How does an antibody grip a surface where charged side chains lie among exposed aromatic rings? Covering a ring can be favorable, but covering a charge costs it water, and a polar partner must make up the loss. This vertebrate cytochrome c oxidase subunit poses that problem, with arginines, lysines and tryptophans spread over helices and loops.

Target sequence: MAEDIKAKLENYRTAPFDARFPNQNQTRNCWSNYLDYHRCQKALDAKGVDNTPCDWYKRVYKSLCPMSWIEKWDDQREAGTFPGKI

Starting antibody Fv: VH: QVQLVESGGGVVRPGRSLRLSCAASGFTLGQYDMNWVRQAPGKGLEWVAYIVSKFGPTYYRDSVKGRFTISRDDSKNTLYLQMNSLRTEDTAVYYCARAEFEVNPGNVPSEIMDVWGLGTTVTVSS VL: DIVMTQSPLSLSVTPGEPASISCRSSQSVVNTDGNSLLDWYLQKPGHSPQLLIYLASNRYSGVPDRFSGSGSGTEYTLKISRVEAEDVGVYYCMQDLETRDTFGQGTKLEIK

Structure prediction before any mutation:
């Protein structure tokens, strides 16, 4: 049900960064949250449920990723050349 | 501290089923994409199956598609491979492997398998 | 599937000498960004595989700098500048361009 999905999403949230590896972790977190947003959208849309809980991942990757990376990846997804598995 | 431990291997006859388990410790398994990779006796590595973190789309090698199912149980921090209709060519050591991303300066992600289990042996013989 | 072909399948090297392993893919493993999605793994005797090189030429954390990777398109090489006893094992290249990853058949490295 919708409540079970929301609970799963809260459990899936990744720790925002590891202080021992700040630059590497921010880059990894950028990519992971970009993927997670689109994976979440696809999964919830396939279930026919409200996908607005996925927006947390979007807020995270917008804060972590350079805008040029986001624009490139958005273009790649629309062109069918995006390298990540979604 | 991060560890993967496979279990559930054994000797079975063709056409039978077996379920492999991969217990994760030191990390939350559902936060990572995960792989099963196998190695037939005296042969090289062969990728078998892939599960996407959290949301769970799965991918399979053509030779196992329809027979094998990768899954996970987040409450047990455990990955599974259900193997049905086993064939002699499925005989191998089976590893689970954690996927991680390395990002190069060009912002292109590279998916690597950074943590591997010790393997569990499956023998399918008449 | 992309077929990965390694050569040689076996080599024996005197300690301190260089070693070179080739990997050829049946089609280009270069993605649309121009990056070679080619990794190298080592499986030491009695152990599971460990990553050495990713994106054809980048050493993974903790990998000694005597290991180097190079190549483009369909042709790739792993070099060990000075082989040590701990380098014994089987080396695999792997392509990650398509969802269905594929490995080379392996190259066994032994010490003379």
């Amino acid at each position: 049900m919708a409540e079970d999905i929301k609970a799963k999403l809260e459990n899936y949230r990744t720790a925002p960064f590891d202080a021992r590896f700040p630059n590497q972790n921010q880059t990894r977190n950028c990519w992971s949250n970009y993927l997670d947003y689109h994976r979440c959208q696809k999964a919830l849309d396939a279930k026919g449920v409200d996908n607005t809980p996925c927006d947390w991942y979007k807020r995270v990757y917008k804060s972590l990723c350079p805008m040029s990376w986001i624009e490139k990846w958005d273009d790649q997804r629309e062109a069918g050349t995006f390298p990540g598995k979604i | 501290q991060v560890q993967l431990v496979e279990s559930g291997g054994g000797v079975v006859r063709p056409g039978r089923s077996l379920r492999l388990s991969c217990a994760a410790s030191g990390f939350t398994l559902g936060q990572y994409d995960m792989n099963w990779v196998r190695q037939a006796p005296g042969k090289g590595l062969e990728w078998v199956a892939y599960i996407v973190s959290k949301f769970g789309p799965t991918y399979y090698r053509d030779s196992v598609k329809g027979r094998f199912t990768i899954s996970r149980d987040d409450s047990k921090n455990t990955l599974y491979l259900q193997m049905n209709s086993l064939r002699t060519e499925d005989t191998a050591v089976y590893y689970c492997a954690r996927a991680e991303f390395e990002v190069n300066p060009g912002n292109v992600p590279s998916e690597i398998m950074d943590v591997w289990g010790l393997g569990t042996t499956v023998t399918v013989s008449s | 599937d992309i077929v990965m072909t390694q050569s040689p399948l076996s080599l024996s090297v005197t300690p301190g000498e260089p070693a070179s392993i080739s990997c050829r893919s049946s089609q280009s493993v270069v993605n649309t960004d121009g990056n070679s999605l080619l990794d190298w793994y080592l499986q030491k005797p009695g152990h599971s595989p460990q990553l050495l090189i990713y994106l054809a030429s980048n050493r993974y954390s903790g990998v000694p700098d005597r290991f180097s990777g190079s190549g483009s398109g369909t042709e790739y090489t792993l070099k060990i500048s000075r082989v040590e006893a701990e380098d014994v094992g089987v080396y695999y290249c792997m392509q990650d361009l398509e969802t269905r990853d594929t490995f080379g058949q392996g190259t066994k490295l032994e010490i003379k």

All structures and binding effects here are computed estimates that only experiments could confirm. H: and L: mark the antibody's heavy and light chains, each numbered sequentially, and unprefixed residues belong to the target. Each candidate is made from the incumbent, the best design so far, and its edits carry forward only if it scores above it.

## Candidate 1

Q: What happens with H:Asp33 to Trp, in CDR-H1?

A: The candidate scores below the incumbent. The aspartate forms a salt bridge with Arg39, which a bulky, neutral indole cannot reproduce. Losing that pairing is a likely cause, although the variant cannot be placed reliably on the target.

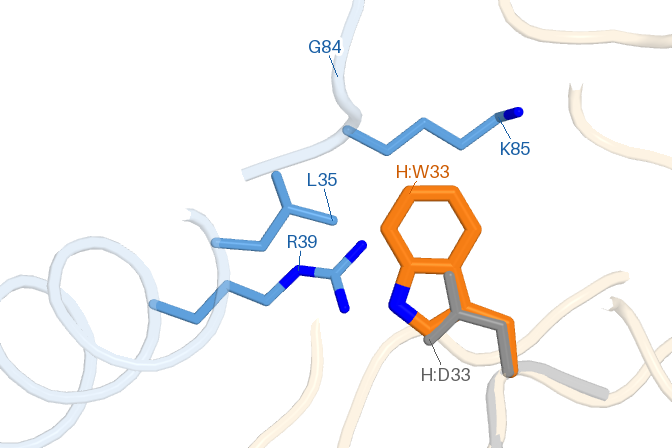
H:Asp33 to Trp is laid onto the incumbent's pose near Leu35, Arg39 and Lys85, with the old side chain gray, the new one orange and target residues blue. These views use one predicted model apiece and draw its polar contacts as dashes; the discussion ignores those that don't recur across predictions.

## Candidate 2

Q: How do H:Gly106 to Leu and H:Pro109 to His fare together in CDR-H3?

A: Predicted binding is about the same. The glycine only grazes Lys72, and the leucine finds no lasting partner. Histidine exchanges the proline's contact with Trp31 for one with Trp73, while H:Lys54 and H:Phe55 lose contacts with Tyr12. Trading one ring for another seems to add little.

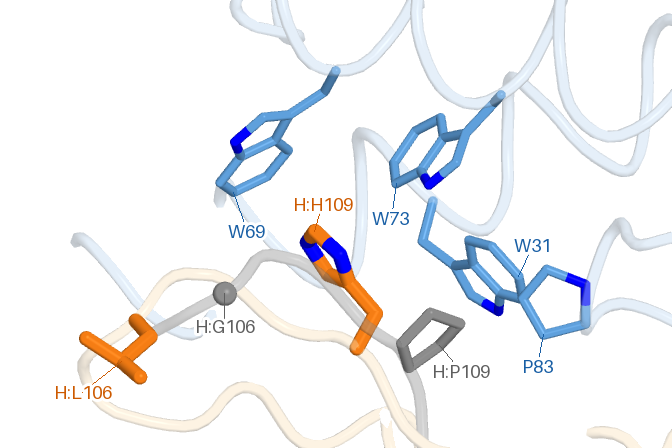
H:Pro109 to His and H:Gly106 to Leu appear with Trp31, Trp69 and Trp73.

## Candidate 3

Q: What about H:Ser53 to Thr with H:Tyr59 to Pro, both in CDR-H2?

A: This is a poorer predicted binder. The serine lies at the fringe of Asp36 and Arg39, while the tyrosine hydrogen-bonds to the Ile86 backbone. Proline lacks that hydroxyl and constrains the main chain, making it a suspect, but the edits come together and yield no dependable model of the complex.

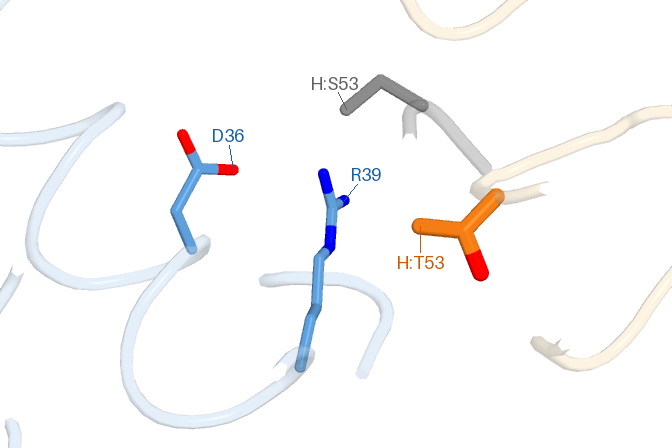
H:Ser53 to Thr is overlaid on the incumbent's pose beside Asp36 and Arg39.

## Candidate 4

Q: In the same loop, what follows from H:Phe55 to Asn?

A: It is predicted to bind worse. The phenyl ring nestles among Leu9, Tyr12, Asp36, Arg39, Cys40, Ala43 and Tyr57. A small polar amide would probably fill this space poorly and be costly to bury, though its actual position is uncertain.

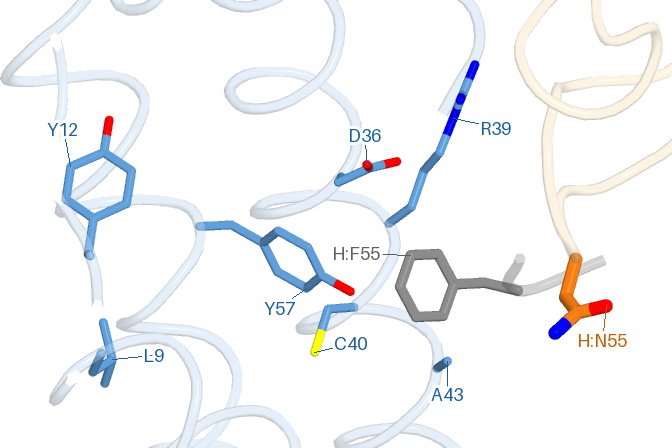
H:Phe55 to Asn is shown among Leu9, Tyr12, Cys40, Ala43 and Tyr57.

## Candidate 5

Q: And one residue earlier, H:Lys54 to Asn?

A: The edit gives a poorer predicted binder. Lysine lies against Tyr12, hydrogen-bonds to it through backbone and forms a salt bridge with Asp36. The variant has no trustworthy pose, but asparagine presumably lacks both the reach and the charge for that role.

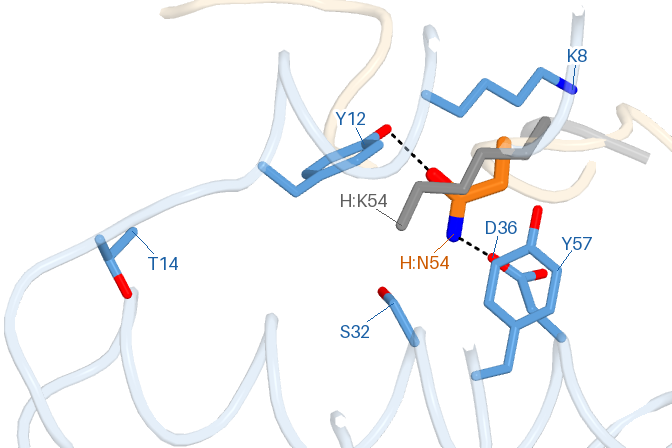
H:Lys54 to Asn is drawn with Lys8, Tyr12 and Asp36.

## Candidate 6

Q: Does the extra carbon of H:Val103 to Leu, in CDR-H3, matter?

A: The candidate scores about level with the incumbent. Either side chain rests on Thr27. Elsewhere H:Glu100 gains a salt bridge with Arg28, while H:Phe55 loses contact with Arg39, Cys40 and Tyr57, shifts that may offset each other.

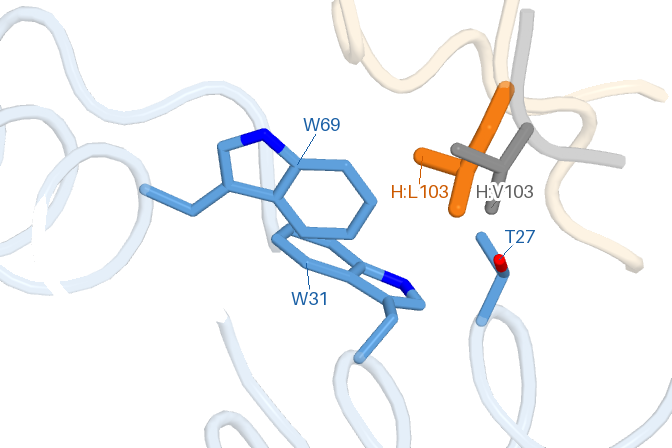
H:Val103 to Leu appears with Thr27, Trp31 and Trp69.

## Candidate 7

Q: What comes of pairing H:Gln31 to Phe in CDR-H1 with H:Asn107 to Asp in CDR-H3?

A: There is little predicted change. Where glutamine skims Tyr12, phenylalanine meets Tyr12 and Thr14 and makes a backbone hydrogen bond to Arg20. Aspartate keeps the asparagine's contact with Trp69, adds a hydrogen bond there and turns a hydrogen bond with Lys72 into a salt bridge. H:Thr99 is not involved, but L:Thr99 loses Lys85. The new polar contacts may merely repay the cost of displacing water.

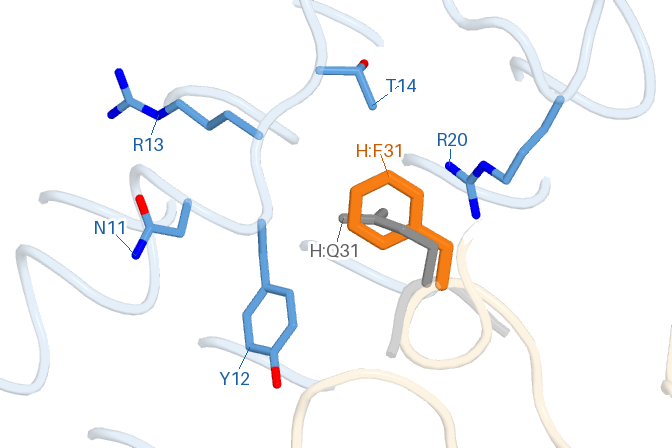
H:Gln31 to Phe is shown with Tyr12, Thr14 and Arg20.

## Candidate 8

Q: What does H:Gln31 to Phe do alone?

A: It too scores about the same as the incumbent. The ring now lies against Tyr12, Ala15 and Pro16, and its changing partners suggest it has no well-defined pocket. The comparison also implies that H:Asp107 adds little to the previous candidate.

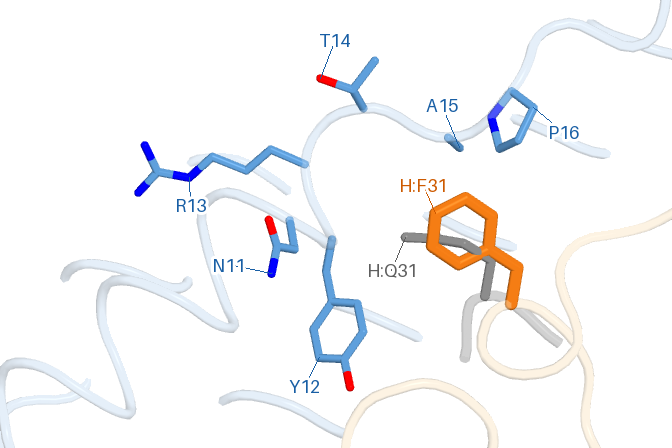
H:Gln31 to Phe is shown with Tyr12, Ala15 and Pro16.

## Candidate 9

Q: How does L:Leu37 to Phe, in CDR-L1, compare?

A: It scores far above the incumbent and takes its place. Leucine has no consistent target contact, whereas phenylalanine reaches Pro83 in the C-terminal loop. Aromatic faces pair well with proline rings, which plausibly contributes. H:Asn107 also gains a hydrogen bond to Thr27, and H:Phe55 loses contact with Tyr12.

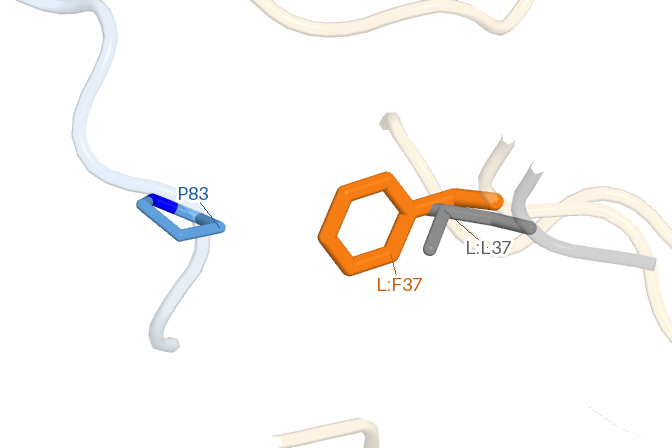
L:Leu37 to Phe is drawn beside Pro83.

## Candidate 10

Q: What if CDR-H3 takes both H:Glu100 to Trp and H:Pro109 to Trp?

A: The result is a better predicted binder, and both edits carry forward. H:Trp100 lies against Arg28, which the glutamate only brushes in the incumbent. H:Trp109 spans Thr27, Arg28, Trp31 and Trp73, where proline meets just Trp31.

H:Phe101 also picks up Gly84 and L:Thr32 hydrogen-bonds to Thr81, while H:Val103 loses Thr27 and Arg28, and H:Asn107 loses its bond to Thr27. Broad indoles probably suit these flat arginine and tryptophan surfaces, but the gain belongs to the pair.

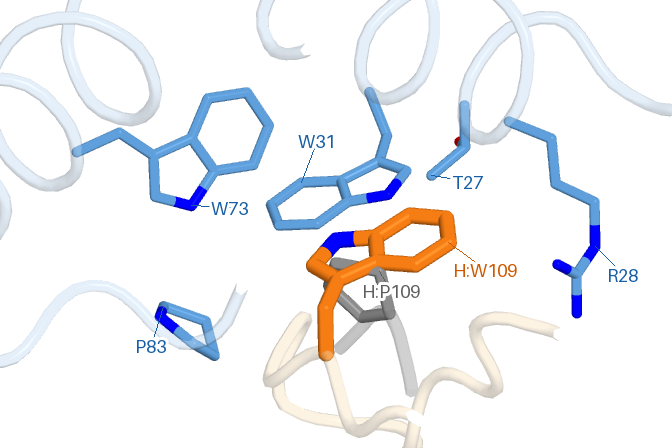
H:Pro109 to Trp appears among Thr27, Arg28, Trp31 and Trp73.

## Candidate 11

Q: What is the effect of H:Phe101 to Ile, also in CDR-H3?

A: The candidate is predicted to bind far worse. Phenylalanine contacts Trp31, Leu35 and Gly84 and makes a backbone hydrogen bond to Arg28. Isoleucine is also hydrophobic, but shorter and branched, so the ring's shape seems to matter. With no reliable pose for the variant, that remains an inference.

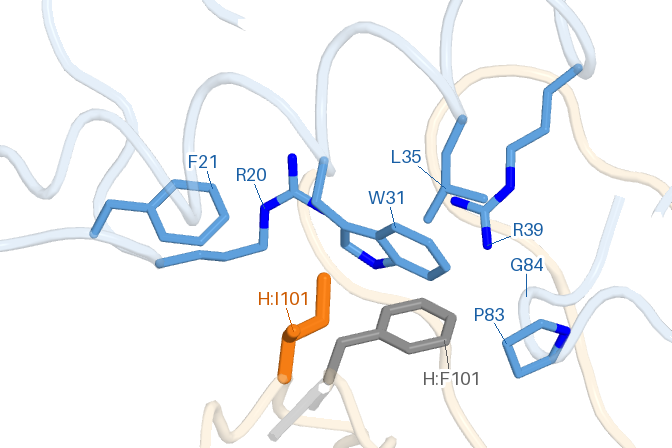
H:Phe101 to Ile is shown with Trp31, Leu35, Pro83 and Gly84.

## Candidate 12

Q: Where do H:Asn107 to Glu and H:Trp109 to Pro leave the design?

A: Together they score far below the incumbent. Glutamate stays against Trp69 and adds a hydrogen bond to Thr27, but proline keeps only Trp31 of the tryptophan's partners. H:Lys54 and L:Thr32 lose hydrogen bonds and H:Phe101 loses Gly84, although CDR-H1 gains contacts with Arg20. The missing indole is a likely cause, though the glutamate may share responsibility.

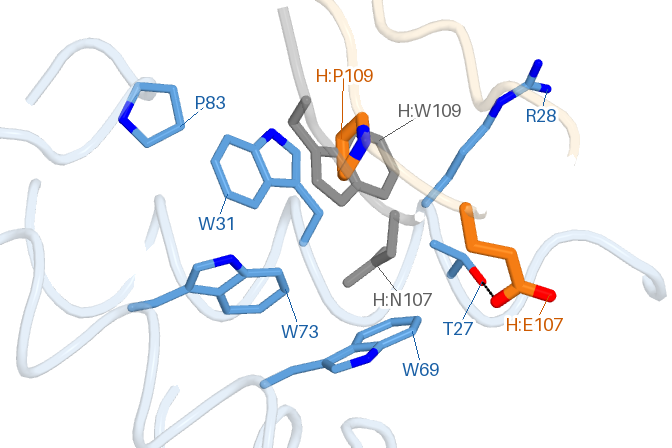
H:Trp109 to Pro and H:Asn107 to Glu appear with Thr27, Arg28, Trp31, Trp69 and Trp73.

## Candidate 13

Q: Back in CDR-H2, what about H:Pro57 to Ile?

A: This candidate is predicted to bind better and becomes the incumbent. Proline makes no sustained contact, while isoleucine leans on Arg39 and Lys42, probably using the hydrocarbon stems beneath their charged tips. H:Tyr59 gains a hydrogen bond to Lys42, and H:Phe55 loses Leu9.

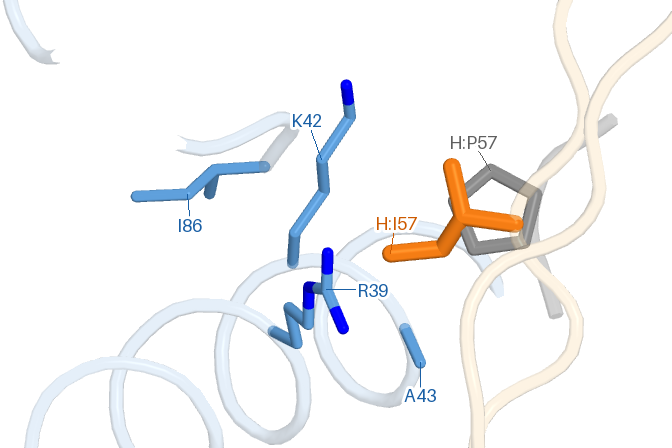
H:Pro57 to Ile is drawn with Arg39, Lys42 and Ala43.

## Candidate 14

Q: What happens when H:Phe101 to Ile comes with H:Asn107 to Gly?

A: The pair makes a far poorer predicted binder. Isoleucine retains Trp31 and the backbone hydrogen bond to Arg28, but loses Leu35 and Gly84. Glycine gives up most of the contact with Trp69. Since the isoleucine edit is very costly alone, it could explain the drop, leaving glycine's share unknown.

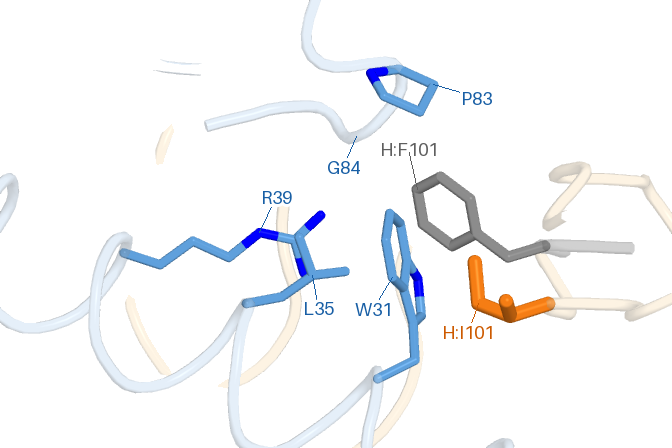
H:Phe101 to Ile appears with Trp31, Leu35 and Gly84.

## Candidate 15

Q: How does H:Tyr59 to Pro fare alongside L:Thr32 to Met, in CDR-L1?

A: The candidate scores far below the incumbent. Proline loses the tyrosine's contact with Lys85 and its hydrogen bonds to Lys42 and the Ile86 backbone. Methionine meets Thr81 more fully than threonine does, but L:Asp33 loses its salt bridge with Lys72 and L:Thr99 leaves Lys85. Both candidates containing H:Pro59 score lower, which implicates it without isolating it.

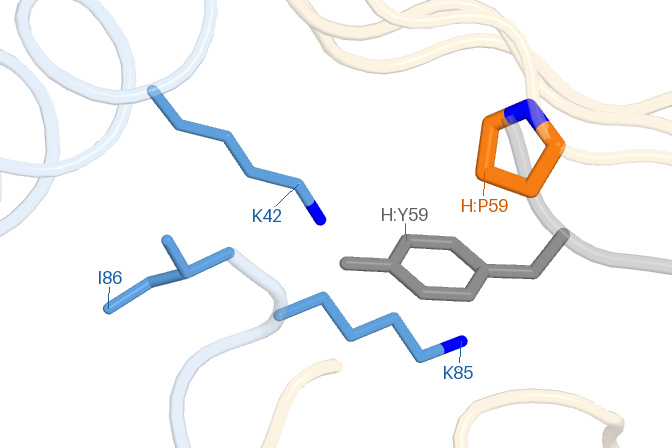
H:Tyr59 to Pro is shown with Lys42, Lys85 and Ile86.

## Candidate 16

Q: What results from H:Ser53 to Arg with L:Phe37 to Leu?

A: Predicted binding hardly moves, so the incumbent stays. Serine only skirts Arg20 and Arg39, whereas arginine forms a salt bridge with Asp36, close to the like charge of Arg39. Leucine gives up Pro83 and merely grazes Thr81. H:Ile57 gains Ala43, and H:Lys54 loses its packing against Asp36. Given the earlier large gain from L:Phe37, arginine may be compensating, or the ring may matter less in this background; the contacts cannot decide.

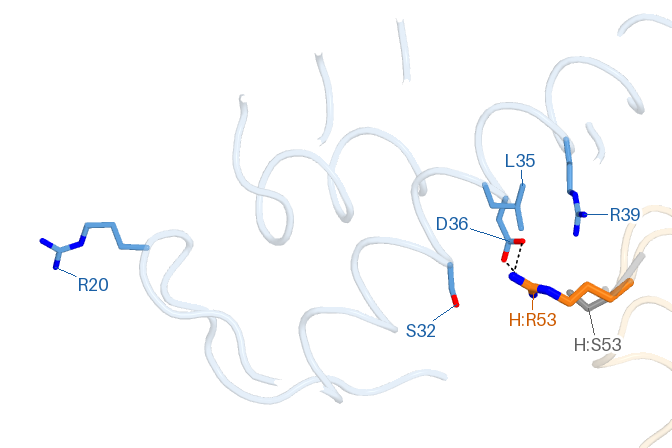
H:Ser53 to Arg is drawn with Arg20, Asp36 and Arg39.

## What the target wants

The best design combines L:Leu37 to Phe, H:Glu100 to Trp, H:Pro109 to Trp and H:Pro57 to Ile. It is predicted to bind far better than the start, with a confidently modelled interface.

Final sequence: VH: QVQLVESGGGVVRPGRSLRLSCAASGFTLGQYDMNWVRQAPGKGLEWVAYIVSKFGITYYRDSVKGRFTISRDDSKNTLYLQMNSLRTEDTAVYYCARAWFEVNPGNVWSEIMDVWGLGTTVTVSS VL: DIVMTQSPLSLSVTPGEPASISCRSSQSVVNTDGNSFLDWYLQKPGHSPQLLIYLASNRYSGVPDRFSGSGSGTEYTLKISRVEAEDVGVYYCMQDLETRDTFGQGTKLEIK

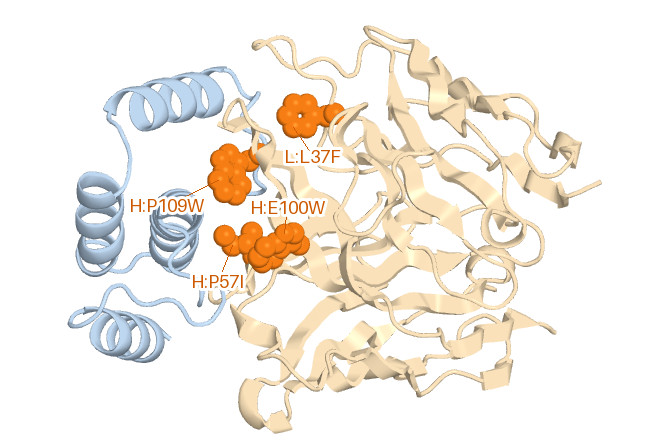
The whole complex shows the target in pale blue and the binder in pale orange, with side chains that differ from the start as orange spheres.

The predictions favor aromatic rings fitted to particular surfaces: H:Phe55 by Cys40, Ala43 and Tyr57, H:Phe101 across Trp31 and Leu35, and L:Phe37 on Pro83. They favor H:Trp100 and H:Trp109 as a pair around Arg28, Trp31 and Trp73, and an aliphatic H:Ile57 along Arg39 and Lys42.

Around that packing, they favor matched polar partners: acidic H:Asp33 for Arg39, long, basic H:Lys54 for Asp36, and probably H:Tyr59 for Lys42 and the C-terminus. The model also pairs H:Glu102 with Arg28, L:Asp33 with Lys72, and H:Glu111 and L:Asp101 with Lys85, though no edit tests these positions.

Extra bulk at H:31, H:103 or H:106 brings no evident predicted benefit. The predictions argue against removing the charges at H:33 and H:54, replacing the rings at H:55 and H:101 with smaller side chains and, on the evidence of paired edits, putting proline in place of H:Tyr59 or H:Trp109.